A patch of helices and loops poses a mixed chemical problem. Greasy side chains lie beside charged ones and exposed backbone, and a binder has to cover the former without stranding the polar groups away from water. Here the patch belongs to a winged helix-turn-helix domain-containing protein from Streptomyces, and the binder is a nanobody.

The target sequence: MSSYPLVGDGIDPVVLSRTLSLPHPQMRVVAFYLTARKDPEFDYGVVMTGQEIAEAIDMNRTTFSKQLPVLTKAGWLRVAQRHGNVTYYGLGPVAEPERSNVVPLRRTA

The starting nanobody: QLQLVESGGGLVQAGGSMRLSCAASRNIKNLLMGWHRQAPGKQRELVAKIFASHTIYADSVKGRFTISRDNTKNTVYLQMNSLKVEDTAVYYCAAFDFSVLQRYWGQGTQVTVSS

All structures and binding outcomes here are computed, and none has been measured. Each mutant is compared with the reference, meaning the best design so far. Residues are numbered sequentially along each chain, without an antibody numbering scheme.

Q: Does K49Q improve predicted binding, or is it a liability?

A: It's a liability. Lys49, in the binder's CDR2 loop, hydrogen-bonds to the backbone of target Asp9 and Thr35. Glutamine is shorter and uncharged, so it may not sustain those bonds. The mutant cannot be placed reliably on the target, leaving its own contacts unknown.

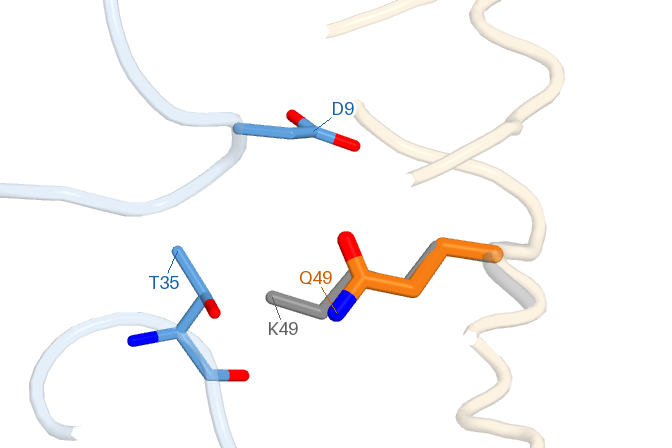
K49Q overlaid on the reference pose near target Asp9 and Thr35, with the old side chain gray, the new one orange and target residues blue. Here and below, any dashes link polar atoms that lie close in one sampled model; the text follows the consensus of the predictions, so the two can differ.

Q: With A52L, would the binder be expected to hold on more firmly?

A: No, less firmly. Ala52 in CDR2 only grazes target Ala56. Leucine could crowd that spot, though there is no dependable model of the mutant complex to confirm it.

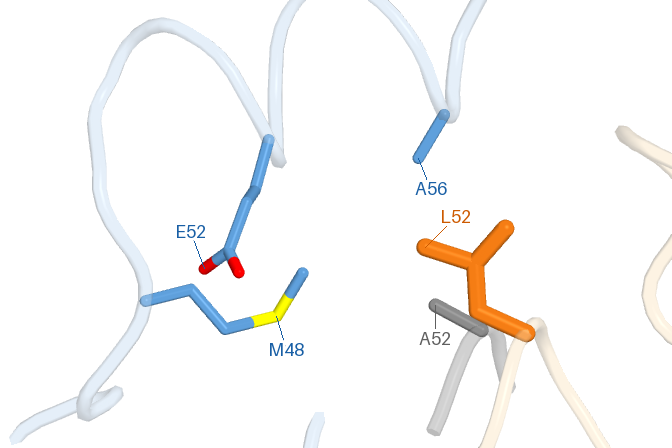
A52L beside target Met48, Glu52 and Ala56.

Q: Rank N30I against the reference: which is predicted to bind more strongly?

A: The reference. Asn30 in CDR1 hydrogen-bonds to the backbone of target Glu55 and Ala56, near the end of a helix, and rests against target Asp58. The mutant's placement is uncertain, but an isoleucine side chain cannot make such bonds.

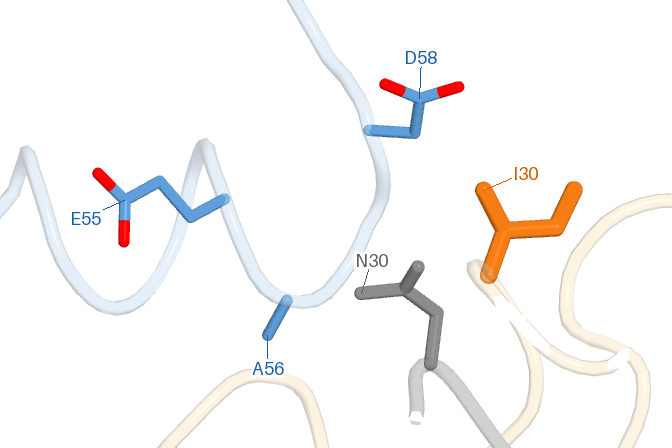
N30I with target Glu55, Ala56 and Asp58.

Q: Does N30V help or hurt modelled binding?

A: It hurts, and no clear binding mode emerges. Valine is smaller than isoleucine and also nonpolar, which suggests that the missing amide matters more than bulk.

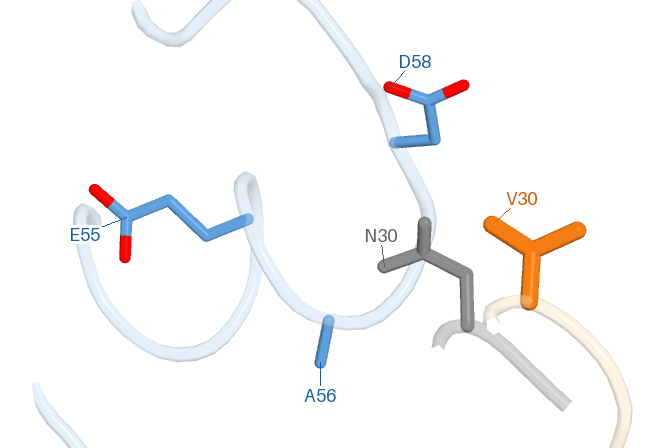
N30V with target Glu55, Ala56 and Asp58.

Q: Would F98V give a firmer predicted grip?

A: No, a looser one. Phe98 in CDR3 lies against target Ala31, Phe32, Thr35 and Ile57, while its backbone hydrogen-bonds to target Arg28. Valine is probably too small to span this largely nonpolar surface, and the mutant finds no convincing fit.

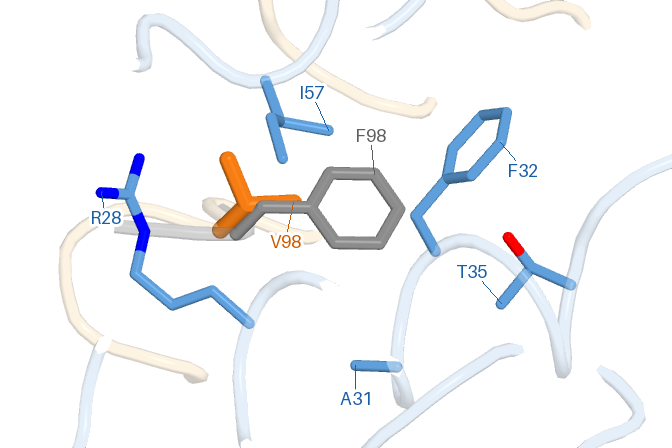
F98V overlaid on the reference pose among target Arg28, Ala31, Phe32, Thr35 and Ile57.

Q: Which should bind more strongly in the models, L101M or the reference?

A: The reference. Leu101 in CDR3 nestles against target Met27 and Arg28. Methionine stays hydrophobic but trades a branched shape for a flexible chain, which may fit less snugly. Its actual contacts are unresolved.

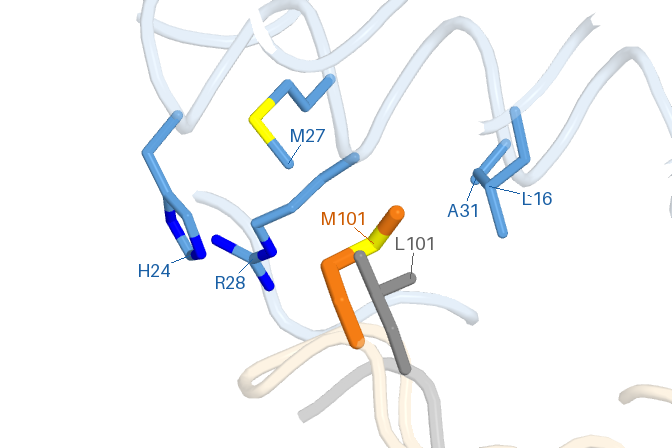
L101M near target Leu16, His24, Met27 and Arg28.

Q: Is F96Y a predicted gain or a liability?

A: A liability. Phe96 in CDR3 only brushes target Ala31, and tyrosine adds just a hydroxyl. With so little contact and no trustworthy mutant complex, the result is unexplained.

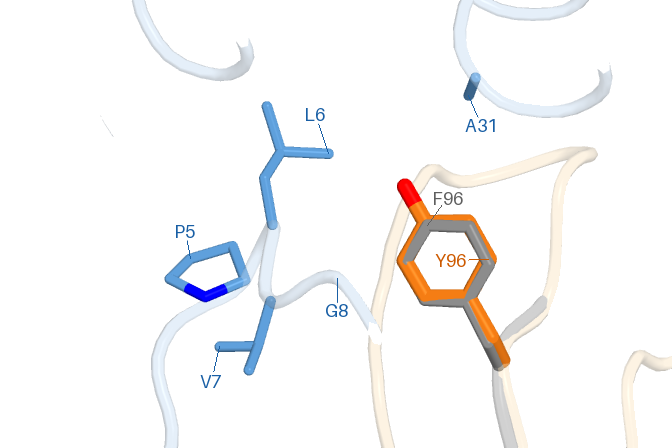
F96Y near target Leu6, Val7, Gly8 and Ala31.

Q: Would a binder carrying L101Y be expected to hold on more tightly?

A: No, less tightly. The modelled arrangement is unreliable, but a large ring with a polar tip may not suit the space leucine occupies beside target Met27 and Arg28.

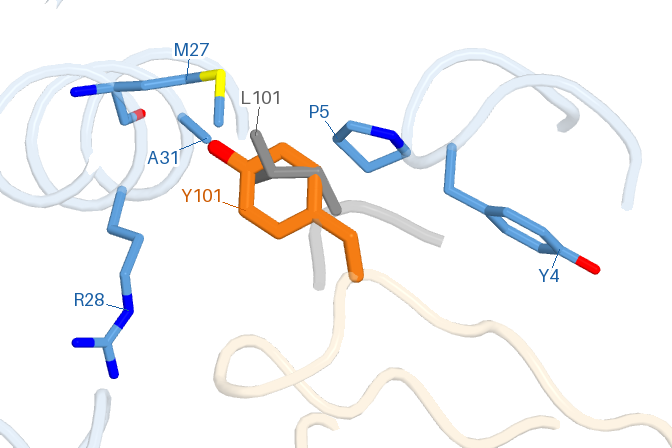
L101Y near target Tyr4, Pro5, Met27 and Arg28.

Q: How does L101F rank against the reference?

A: The reference is predicted to bind more strongly. Phenylalanine lacks tyrosine's hydroxyl and still yields no settled complex. Taken together, the replacements suggest that leucine's compact, branched shape matters at this position.

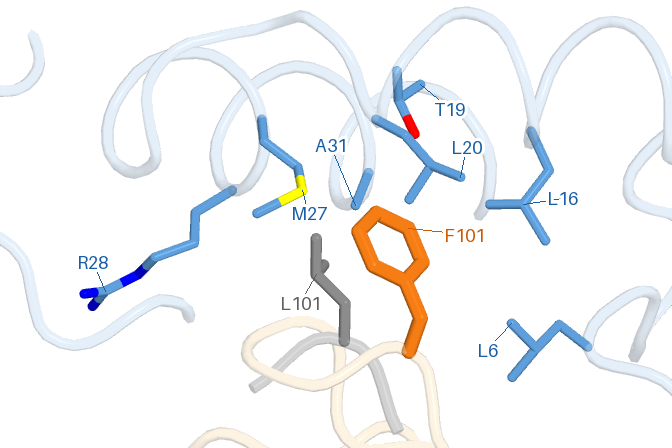
L101F near target Leu16, Leu20, Met27 and Arg28.

Q: Does N30L strengthen or weaken computed binding?

A: It weakens it, and leaves the docking in doubt. Leucine approximates asparagine's shape without its polar groups, again pointing to the hydrogen bonds with the target backbone.

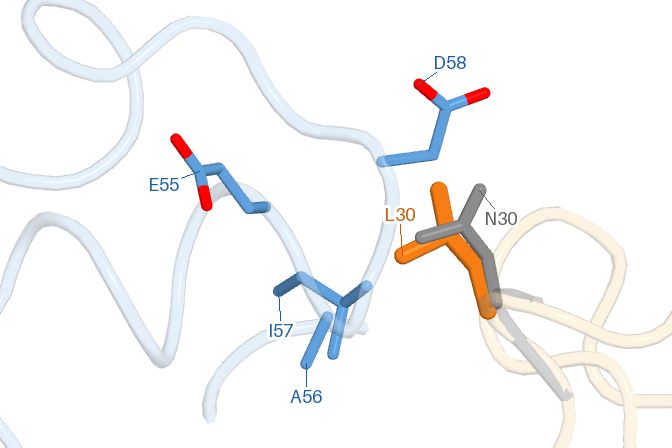
N30L overlaid on the reference pose by target Glu55, Ala56, Ile57 and Asp58.

Q: With F51E, would the predicted hold be firmer?

A: No, weaker. Phe51 in CDR2 touches a hydrophobic cluster of target Phe32, Ala56 and Ile57. Burying glutamate's charge there is likely to be costly, although the prediction cannot say where it ends up.

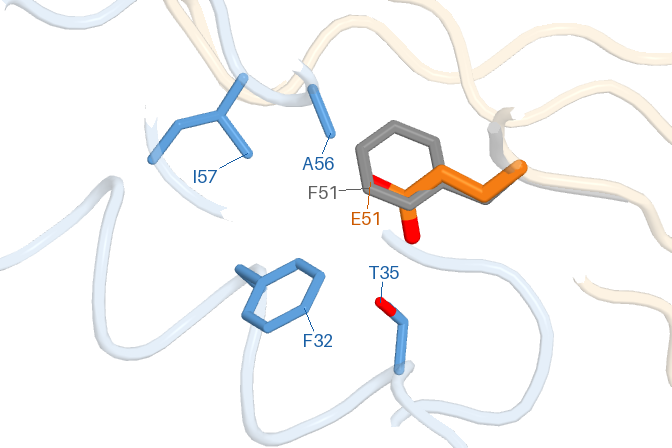
F51E overlaid on the reference pose by target Phe32, Thr35, Ala56 and Ile57.

Q: Between N30D and the reference, which has the stronger predicted binding?

A: The reference. Aspartate keeps asparagine's size but cannot donate hydrogen bonds to backbone carbonyls, and it would bring a negative charge near target Asp58. Either could matter, and the mutant's model is too uncertain to separate them.

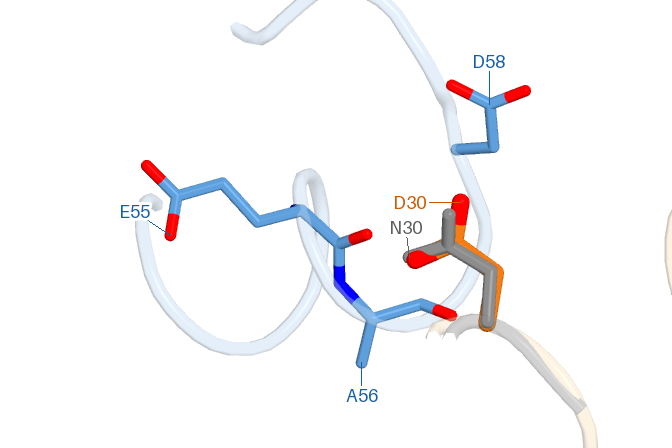
N30D overlaid on the reference pose by target Glu55, Ala56 and Asp58.

Q: Does F96V improve modelled binding, or set it back?

A: It sets it back, with no well-defined complex. The light touch of binder Phe96 on target Ala31 does not account for this. Perhaps the ring helps support CDR3.

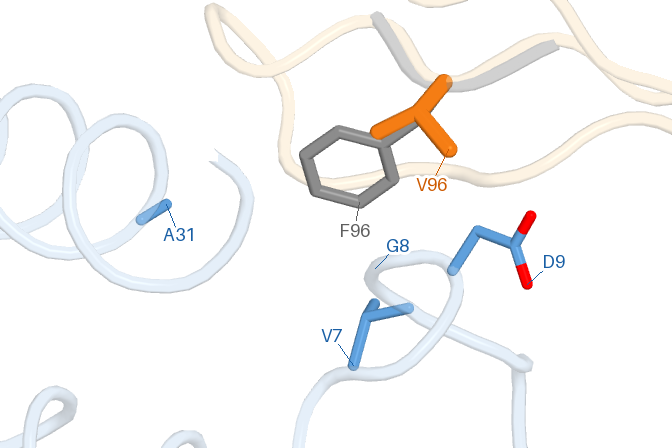
F96V overlaid on the reference pose near target Val7, Gly8, Asp9 and Ala31.

Q: Would F51V be expected to hold the target more firmly?

A: Yes, more firmly, and this mutant becomes the reference. Binder Val51 keeps the contacts with target Phe32 and Ala56 and gives up Ile57. Given the glutamate result, the position seems to favor nonpolar chemistry, and a smaller side chain may let the surrounding loops settle better.

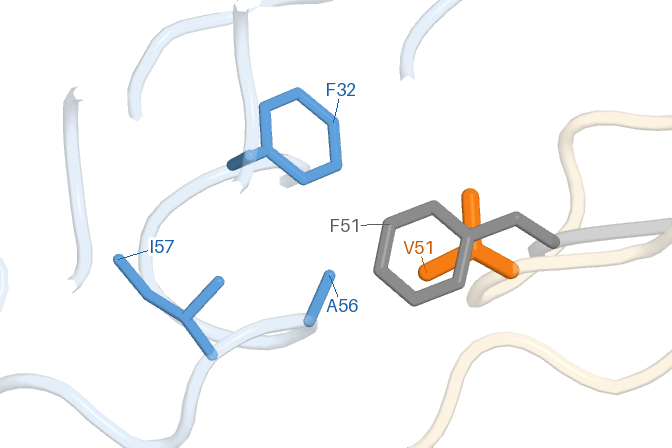
F51V with target Phe32, Ala56 and Ile57.

Q: Rank K49I against this reference: which is predicted to bind more strongly?

A: The reference, by a wide margin. Its Lys49 hydrogen-bonds to the backbone of target Thr35, which isoleucine's side chain cannot do, and the mutant has no credible docked position. Since glutamine also falls short, lysine's reach and charged tip probably matter.

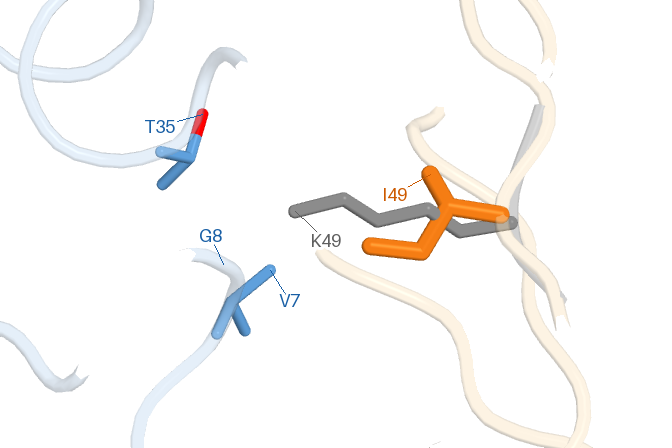
K49I overlaid on the reference pose near target Val7, Gly8 and Thr35.

Q: Does I56D improve predicted binding, or is it a liability?

A: It improves it, and is carried forward with F51V. At this CDR2 position, both isoleucine and aspartate lie against Arg37 in a target loop. A negative charge plausibly suits that positive neighbor, although no salt bridge is modelled. Binder Ala52 also settles against target Ala56.

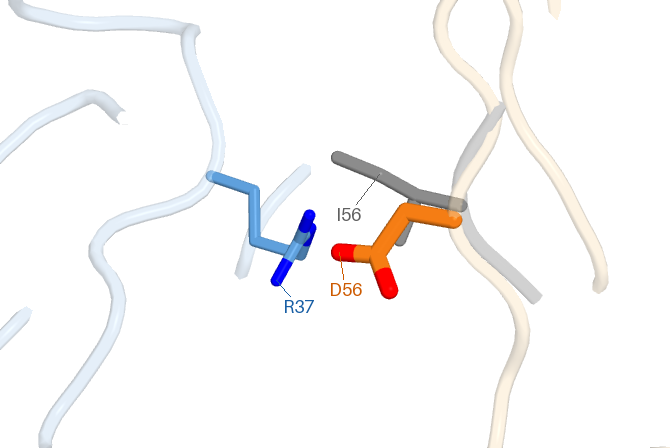
I56D beside target Arg37.

Q: With D56Y, would the modelled grip be firmer?

A: No, less firm, so binder Asp56 stays. Tyrosine still contacts target Arg37, which suggests that aspartate's advantage lies in its charge, something neither tyrosine nor isoleucine supplies.

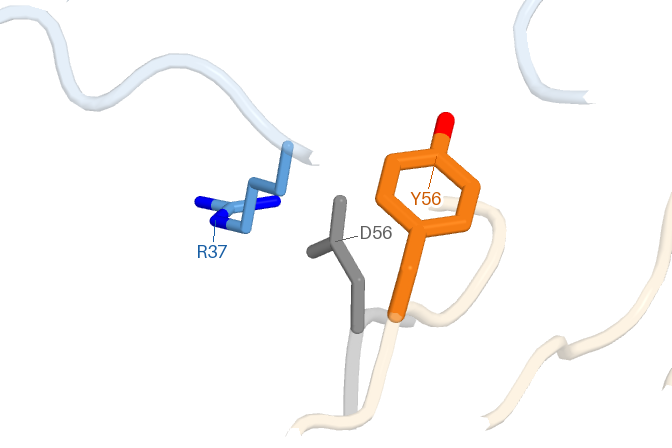
D56Y beside target Arg37.

Q: Which is predicted to bind more strongly, F98Y or the reference?

A: The mutant appears stronger and becomes the reference. Binder Tyr98 keeps the ring's contacts with target Ala31, Phe32, Thr35 and Ile57, and adds a hydrogen bond to Thr35, presumably through its hydroxyl. Its backbone also regains the bond to target Arg28, present at the start but absent from the previous reference.

Some packing is lost elsewhere: binder Ala52 with target Ala56, binder Phe96 with target Thr35, and binder Leu101 with target Leu16. The added hydrogen bonding seems to outweigh those losses.

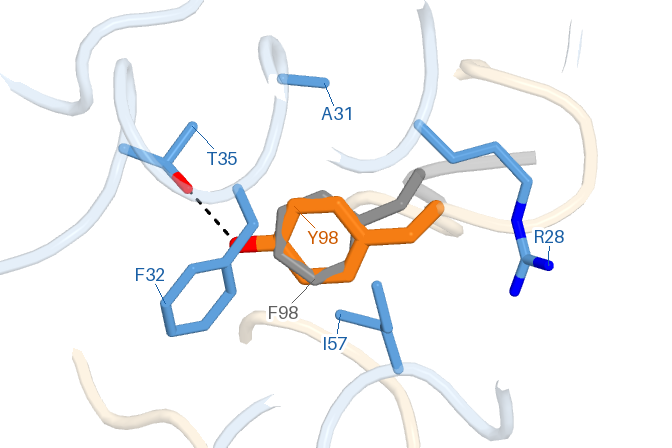
F98Y among target Arg28, Ala31, Phe32, Thr35 and Ile57.

The best design of the series is F51V+I56D+F98Y, which is predicted to bind far better than the starting nanobody.

Its sequence: QLQLVESGGGLVQAGGSMRLSCAASRNIKNLLMGWHRQAPGKQRELVAKIVASHTDYADSVKGRFTISRDNTKNTVYLQMNSLKVEDTAVYYCAAFDYSVLQRYWGQGTQVTVSS

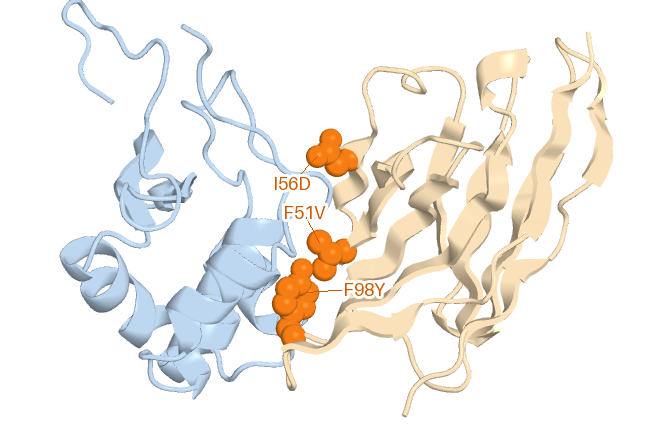
The whole final complex, with the target pale blue, the binder pale orange and the side chains of F51V+I56D+F98Y as orange spheres.

The final interface is modelled with confidence, and the predictions favor a nonpolar center held in place by polar contacts. At that center, binder position 98 does best with an aromatic ring that can also hydrogen-bond to target Thr35. Position 51 favors a small hydrophobic side chain against target Phe32, and position 101 favors leucine against target Met27. Binder Phe96, which ends up against target Ile11 and Ala31, is preferred to tyrosine or valine.

Around them, the predictions favor binder Asn30 and Lys49 for bonding to the target's backbone, and an acidic residue at binder position 56 beside target Arg37. Binder Arg103 forms a salt bridge with target Asp9 in the final model, though no mutant tests it. The changes to avoid in the binder, on these predictions, are nonpolar or acidic residues at 30, loss of lysine at 49, a negative charge at 51, extra bulk at 52, a small side chain at 98, and methionine or aromatic rings at 101.